Changing a minibinder against a DUF2384 domain-containing protein

The target is a DUF2384 domain-containing protein.

Target sequence: MDNSSIPNGKHMKHSKPGSGSEVYPLLVREGAVAAVRSGLAFSALDDVAGAAGVGRLALARVIGLPSTTLARRRKAGSLSSEESDRLVRVARLVSMVHEMMGGNEVAARRWLRDSHELLEGESPLERASTEVGGREVEQIIGRLAHGVFS

Starting binder: SDDDDFPSDDQRKFAKNLHRKMLRQASNIFSLIKEGADKELLEEKLDDFRLARKSNPGLLTKRARKDLKKKYKVLKKMVKEAN

Folding the sequences together gives this model.
């Protein structure tokens, strides 16, 4: 429940998420549409990868960033607009899973990375490489969140 | 053994809690069957249980997954035979 927060007397100046559930809210804070259109900072890729419990290369593959392009994006300091949009969509799913798991980071990362029978043996992250697959994962999350995890 | 599936107490505790929640889910279906609930509702709840069983593979012990699969098979037969 607690994103709601008003200032709690602490001034947090960093943009890095403190937990996996915050990776999406921090990406879509004020000004996010413009940021996505111009390209998110390359560090956002690592933030989402960390929350998902995978390496940079694995998450780059999910968002359609070829390994042959990755070094160039790192040097440039930013992702393309299309890559940024895909990253935000993946980050949303990652944050939803962390919330579903009650903030248990290990459980969230395992759920996101492990092979799922209902996803034809793919992980939820692999499935999210397409918009349609991401919607499939979101539907599963919703049913679990309102069922066994309610 | 449950300890063999998870290296930390936190992970074992989470797995036990999830198993308990899913057993509660199964028990609810059983109760609905005994109360004569509508077959469409029973099928919906059974499918929710199937989904939970198949969508949490790394979070349950092997023993728990086997136990829940057995319970699913029993409940599926009972729902099929409900009128």
């Amino acid at each position: 429940m607690d994103n709601s927060s008003i200032p709690n007397g602490k001034h947090m100046k960093h943009s890095k998420p403190g937990s996996g559930s915050e990776v999406y809210p921090l990406l879509v804070r004020e000004g996010a549409v413009a940021a996505v259109r111009s390209g998110l900072a390359f560090s956002a890729l690592d933030d989402v990868a960390g929350a998902a419990g995978v390496g940079r290369l694995a998450l780059a593959r999910v968002i359609g960033l070829p390994s042959t392009t990755l070094a160039r994006r790192r040097k440039a300091g930013s992702l393309s607009s299309e890559e940024s949009d895909r990253l935000v969509r993946v980050a949303r799913l990652v944050s939803m899973v962390h919330e579903m798991m009650g903030g248990n980071e290990v459980a969230a990362r395992r759920w996101l990375r492990d092979s799922h029978e209902l996803l034809e043996g793919e992980s939820p992250l692999e499935r999210a490489s397409t918009e349609v697959g991401g919607r499939e994962v979101e539907q599963i999350i919703g049913r679990l969140a309102h069922g066994v995890f309610s | 053994s449950d300890d063999d599936d998870f290296p930390s107490d936190d992970q074992r505790k989470f797995a036990k809690n999830l198993h308990r929640k899913m057993l509660r889910q199964a028990s609810n279906i059983f109760s609905l069957i005994k109360e004569g609930a509508d077959k469409e509702l029973l099928e919906e709840k059974l499918d929710d249980f199937r989904l939970a069983r198949k969508s949490n593979p790394g979070l349950l012990t092997k023993r728990a997954r086997k136990d829940l699969k057995k319970k699913y098979k029993v409940l599926k037969k009972m729902v099929k035979e409900a009128n």

Every outcome here is computed from a predicted structure, and nothing is measured.

Trial 1. In the starting binder, K54 forms a salt bridge with target E117, G58 makes a backbone hydrogen bond to target R110, and L59 lies against target M101, A107, R110 and W111. What does K54M/G58S/L59S do?

Result: It comes out far behind in the prediction, so the starting binder remains the current lead. S58 hydrogen-bonds to target D114, but M54 loses the salt bridge and S59 only grazes target M101. Serine is probably too small and polar to replace leucine here.

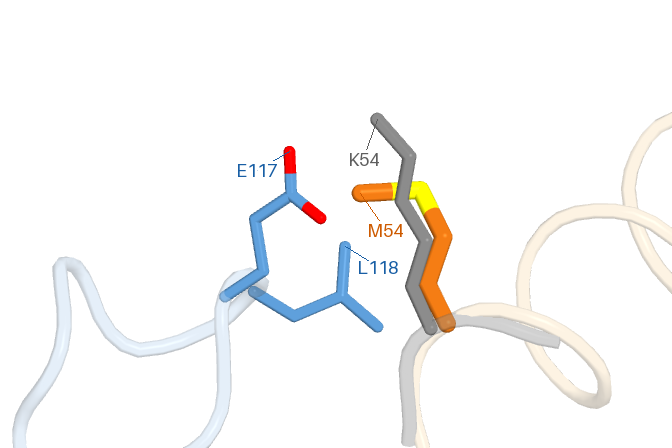
K54M beside target E117 and L118, with the old side chain gray, the new one orange and target residues blue. These views use one predicted model apiece and draw its polar contacts as dashes; the description keeps to bonds found in a majority of the models.

Trial 2. Binder F14 rests on target M101, N104, A107 and F149, A52 meets target V148, and S55 touches target L144 and makes a backbone hydrogen bond to target W111. How does F14Y/A52F/S55E fare?

Result: The changes are predicted to be very harmful. The binder cannot be placed reliably, so contacts offer no explanation.

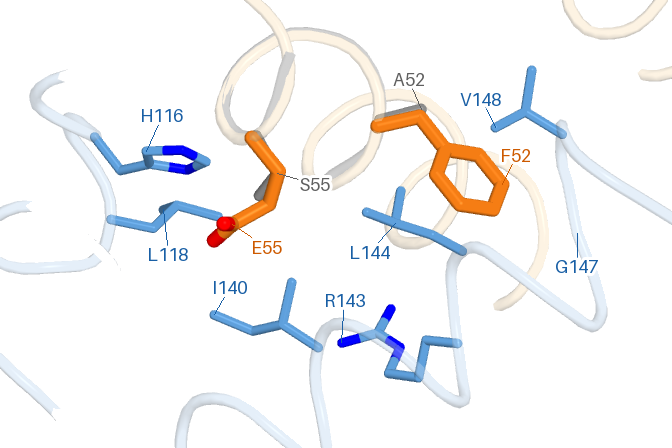
S55E and A52F, overlaid on the earlier pose near target L118, L144 and V148.

Trial 3. What if K54H/G58A/L59F alters the binder residues facing target E117, R110 and M101, respectively?

Result: The variant falls far behind in the prediction. F59 keeps leucine's partners, H54 trades the salt bridge for a hydrogen bond, and A58 loses its bond to target R110. The weakened polar contacts may be responsible.

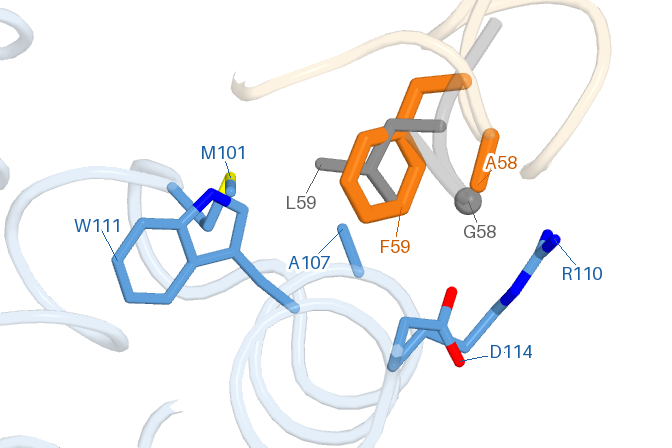
L59F and G58A with target M101, A107, R110, W111 and D114.

Trial 4. Binder Q25 and R50 only brush target V148 and L118, respectively, while K54 pairs with target E117. What follows from Q25H/R50K/K54H?

Result: This set is predicted to be very harmful. H25 and K50 hold no lasting contact, and H54 again hydrogen-bonds to target E117. Histidine, being mostly uncharged, may be a poor substitute in that charge pair.

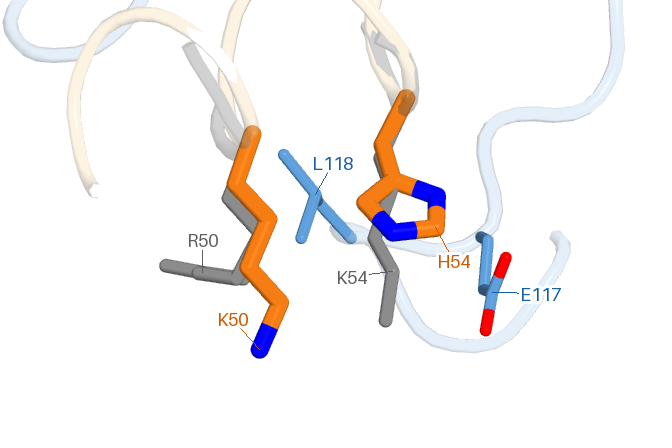
K54H and R50K beside target E117 and L118.

Trial 5. Binder L51 lies against target L118, R143 and L144, near the polar links made by K54 and S55. How does L51D/K54N/S55Q compare?

Result: It lands far behind in the prediction, without a dependable binding position. Putting a charge against the target's leucines could be costly, though no contacts confirm this.

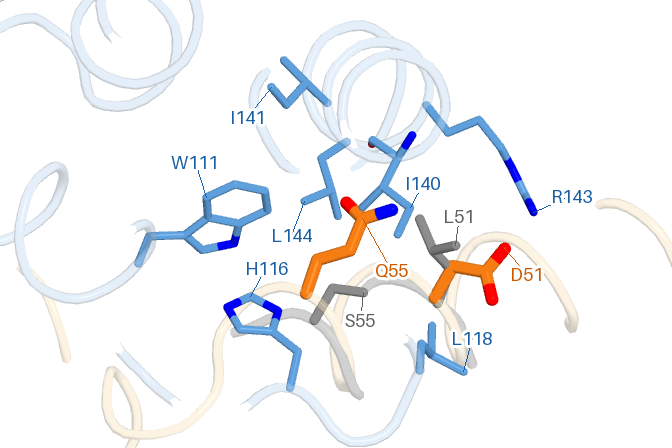
S55Q and L51D, overlaid on the earlier pose near target W111, L118, R143 and L144.

Trial 6. Binder F6 grazes target R110, K21 grazes target V148 and F149, and F14 covers the patch around target M101. What is the effect of F6Y/F14R/K21Y?

Result: The combination is predicted to be very harmful, and its placement is uncertain. Charged arginine plausibly suits that largely nonpolar patch poorly.

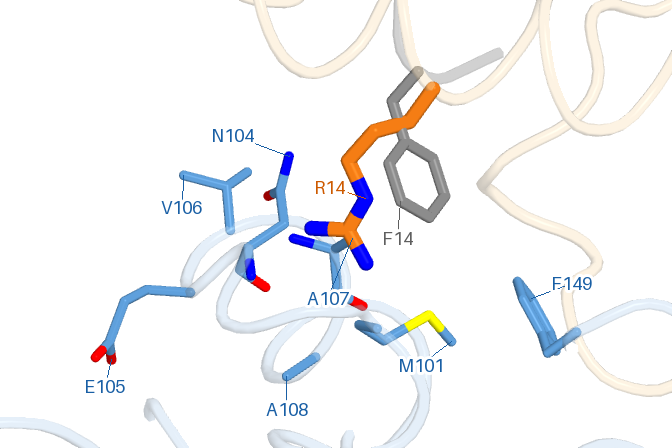
F14R, overlaid on the earlier pose near target M101, N104, A107 and F149.

Trial 7. Binder D48 forms a salt bridge with target R143. What happens when F14R/K21M/D48Y replaces it along with two residues near target F149?

Result: The design comes out far behind in the prediction, with no trustworthy pose. R14 is again a suspect, but removing the acid at 48 could also matter.

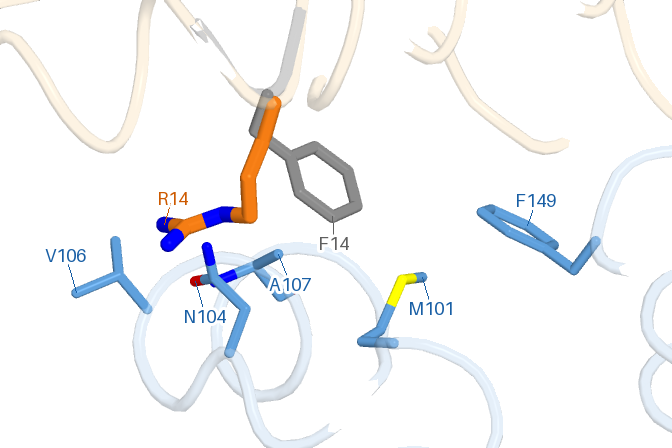
F14R, overlaid on the earlier pose near target M101, V106, A107 and F149.

Trial 8. Binder Q11 touches target V106, while K54 and G58 bond to target E117 and R110. Where does Q11A/K54H/G58A stand?

Result: It comes out behind in the prediction. A58 keeps the backbone bond this time, but A11 loses contact, H54 swaps the salt bridge for a hydrogen bond, and binder L59 leaves target W111. These small losses may add up.

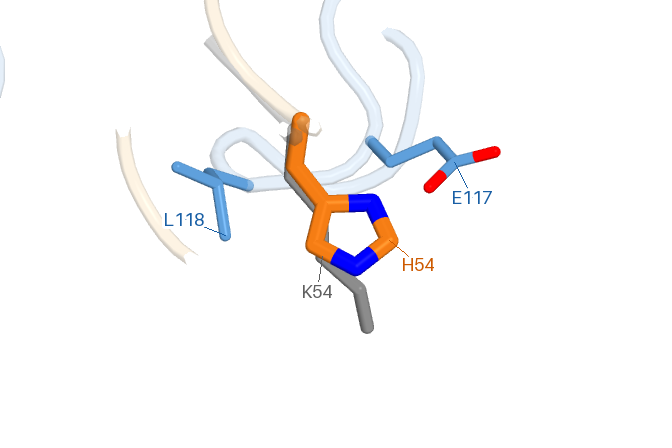
K54H beside target E117 and L118.

Trial 9. Binder D47 and K54 form salt bridges with target R143 and E117, and S55 sits by target W111 and L144. What does D47E/K54Y/S55F bring?

Result: It comes out ahead in the prediction and becomes the current lead. F55 keeps the backbone bond and nestles among target W111, H116, L118, L119 and I140. Y54 touches target L118 and makes a backbone hydrogen bond to target H116. The aromatic packing may outweigh the loss of both salt bridges, though no change is tested alone.

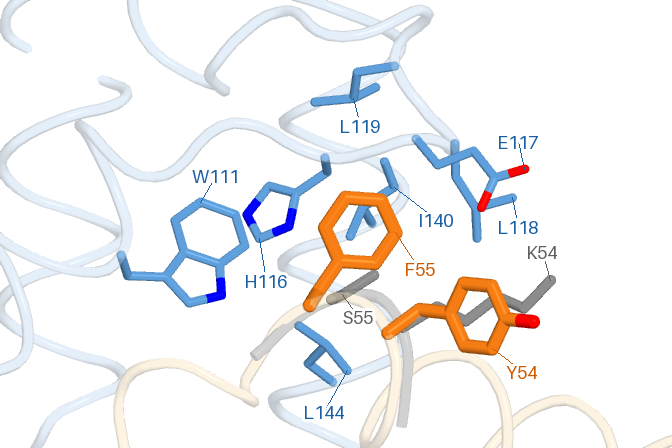
S55F and K54Y among target W111, H116, E117, L118, L119 and I140.

Trial 10. In the current lead, N56 hydrogen-bonds to target W111 and touches target F149, P57 skims target H116, and L59 meets target M101, A107 and R110. How does N56L/P57K/L59F fare?

Result: The changes are predicted to be helpful, and all join the current lead. L56 lies against target L144, V148 and F149, K57 restores a salt bridge to target E117, and F59 reaches target W111. Wider nonpolar contact and the charge pair probably share the credit, despite Y54 losing its backbone bond.

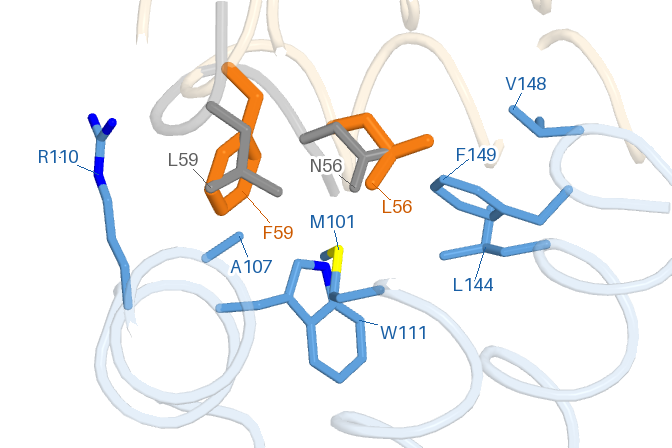
N56L and L59F with target M101, W111, L144, V148 and F149.

Trial 11. Binder A52 barely reaches target L144 and V148, L56 rests on both, and F55 fills the pocket between target W111 and L118. What comes of A52Y/F55T/L56F?

Result: The prediction puts it far behind. Y52 and F56 gain contacts, but T55 loses the backbone bond and most of the pocket. Two larger neighbors may also disturb how the helix sits.

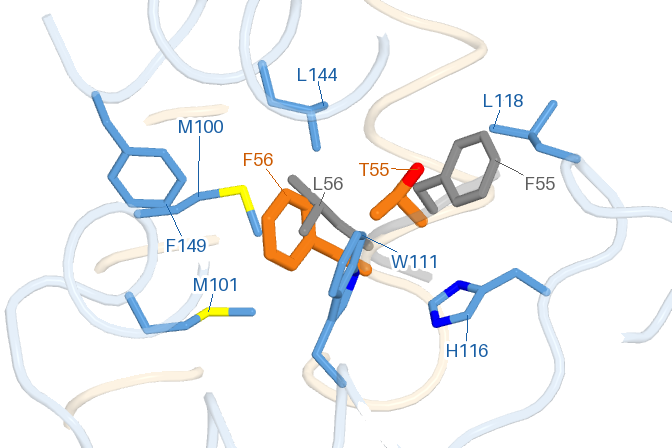
F55T and L56F with target M100, M101, W111, L144 and F149.

Trial 12. Binder F14 touches target M101, N104 and A107, A52 skims target L144 and V148, and Y54 leans on target E117 and L118. What does F14W/A52L/Y54D do?

Result: It is predicted to be very harmful. L52 gains target L144 and V148 as binder L56 loses them, and W14 loses target N104. D54 no longer touches target E117, possibly because like charges repel.

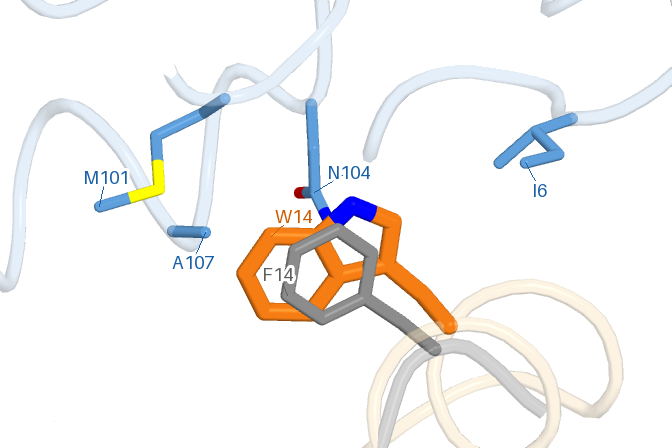
F14W near target I6, M101, N104 and A107, with the old binder overlaid on the new pose.

Trial 13. Binder D48 pairs with target R143, A52 lies near target V148, and F55 occupies the pocket by target W111. How does D48Y/A52I/F55D compare?

Result: It finishes far behind in the prediction. Y48 hydrogen-bonds to the target backbone, I52 adds packing, and D55 takes over the salt bridge but loses the bond to target W111. Burying aspartate probably costs more than the new contacts repay.

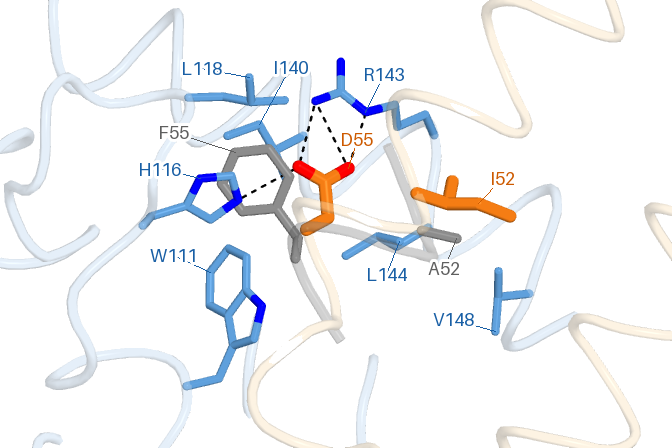
F55D and A52I among target H116, I140, R143, L144 and V148.

Trial 14. Binder K45 and R50 lightly touch target H146 and L118, while L56 covers target L144, V148 and F149. What about K45R/R50N/L56A?

Result: These changes are predicted to be very harmful. R45 and N50 make no stable contact, and A56 retains only target F149. Alanine likely leaves that nonpolar patch underfilled.

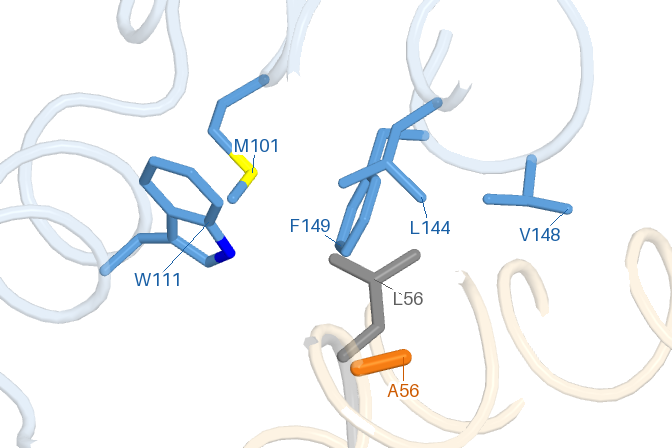
L56A beside target L144, V148 and F149.

Trial 15. Binder L18 meets target F149, Q25 meets target G147, and F59 lies on target M101, A107, R110 and W111. Where does L18A/Q25M/F59Y stand?

Result: It comes out behind in the prediction. Y59 adds hydrogen bonds to the target backbone and M25 reaches target V148, but A18 loses contact. The missing leucine, or the cost of burying a hydroxyl, may outweigh those gains.

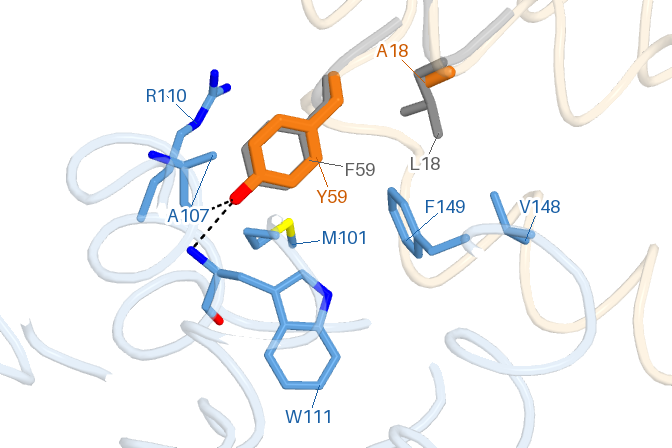
F59Y and L18A with target M101, A107, W111 and F149.

Trial 16. Binder K16 has no lasting target contact, E44 grazes target R143, and F55 fills its pocket. What is the effect of K16R/E44R/F55S?

Result: The set is predicted to be harmless, coming out about level, and the current lead is kept. Neither arginine holds a contact. S55 keeps the backbone bond, adds a hydrogen bond to target W111 and touches target L144, while binder L51 gains target I140 and L144. These contacts may compensate for the ring.

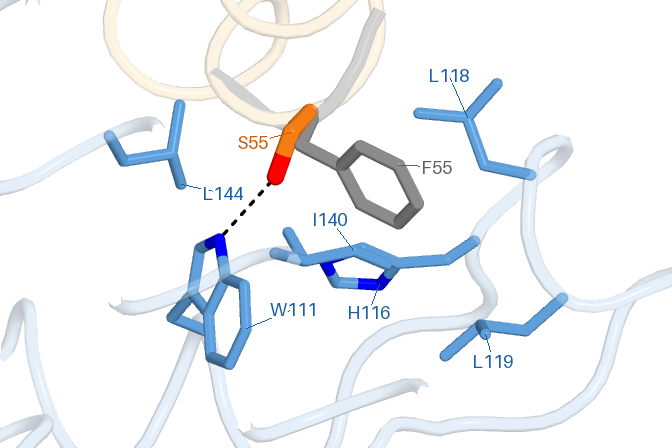
F55S among target W111, H116, L118, I140 and L144.

Trial 17. Binder F55 and L56 cover the nonpolar surface from target W111 to V148, and K57 pairs with target E117. How does F55I/L56T/K57Y fare?

Result: It drops far behind in the prediction. I55 keeps the backbone bond and still packs, but T56 holds only target F149 and Y57 loses the salt bridge. The losses at 56 and 57 seem the likelier cause.

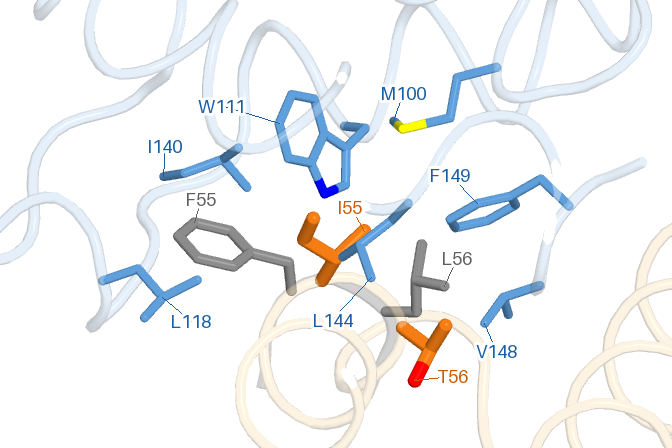
F55I and L56T with target W111, I140, L144, V148 and F149.

Trial 18. Binder D48 pairs with target R143, while K45 and R50 skim target H146 and L118. What follows from K45Y/D48E/R50I?

Result: The combination is predicted to be very harmful, and no reliable pose emerges. Glutamate preserves the charge at 48, and the cause remains unclear.

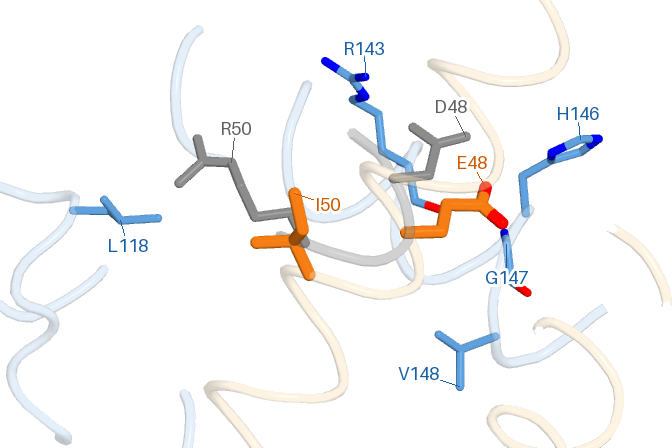
D48E and R50I, overlaid on the earlier pose near target L118, R143 and H146.

The best design overall comes from trial 10 and carries D47E/K54Y/S55F/N56L/P57K/L59F. It comes out far ahead of the start in the prediction, with a confidently modelled interface.

Final binder: SDDDDFPSDDQRKFAKNLHRKMLRQASNIFSLIKEGADKELLEEKLEDFRLARYFLKGFLTKRARKDLKKKYKVLKKMVKEAN

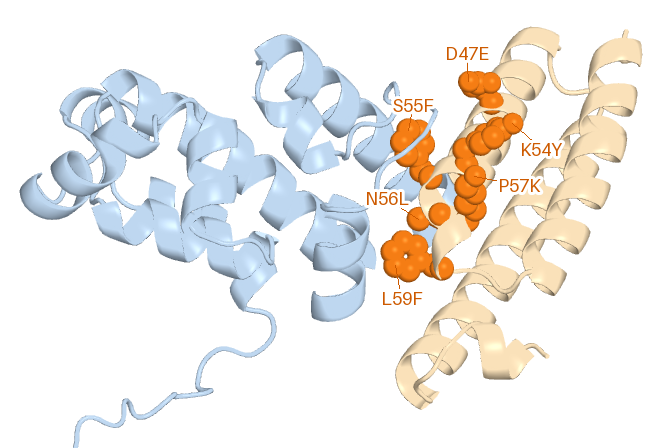
The whole final complex, with the target pale blue, the binder pale orange and side chains that differ from the start as orange spheres.

The predictions favor an interface carried by positions 54 to 59 of the binder's second helix. They favor leucine at 56 against target L144, V148 and F149, a large nonpolar residue at 59 against target M101, A107, R110 and W111, and a lysine at 54 or 57 to pair with target E117. Position 55 accepts either a pocket-filling phenylalanine or a small, hydrogen-bonding serine. Binder G58 and D48 supply polar links to target R110 and R143, while F14, L18 and M22 add nonpolar support from the binder's first helix.

Because the changes come in groups, the cautions are tentative. The predictions disfavor charge at binder positions 14, 51 and 55, an acid or histidine at 54, smaller side chains at 18, 56 and 59, extra bulk at 52, and replacement of D48 or G58.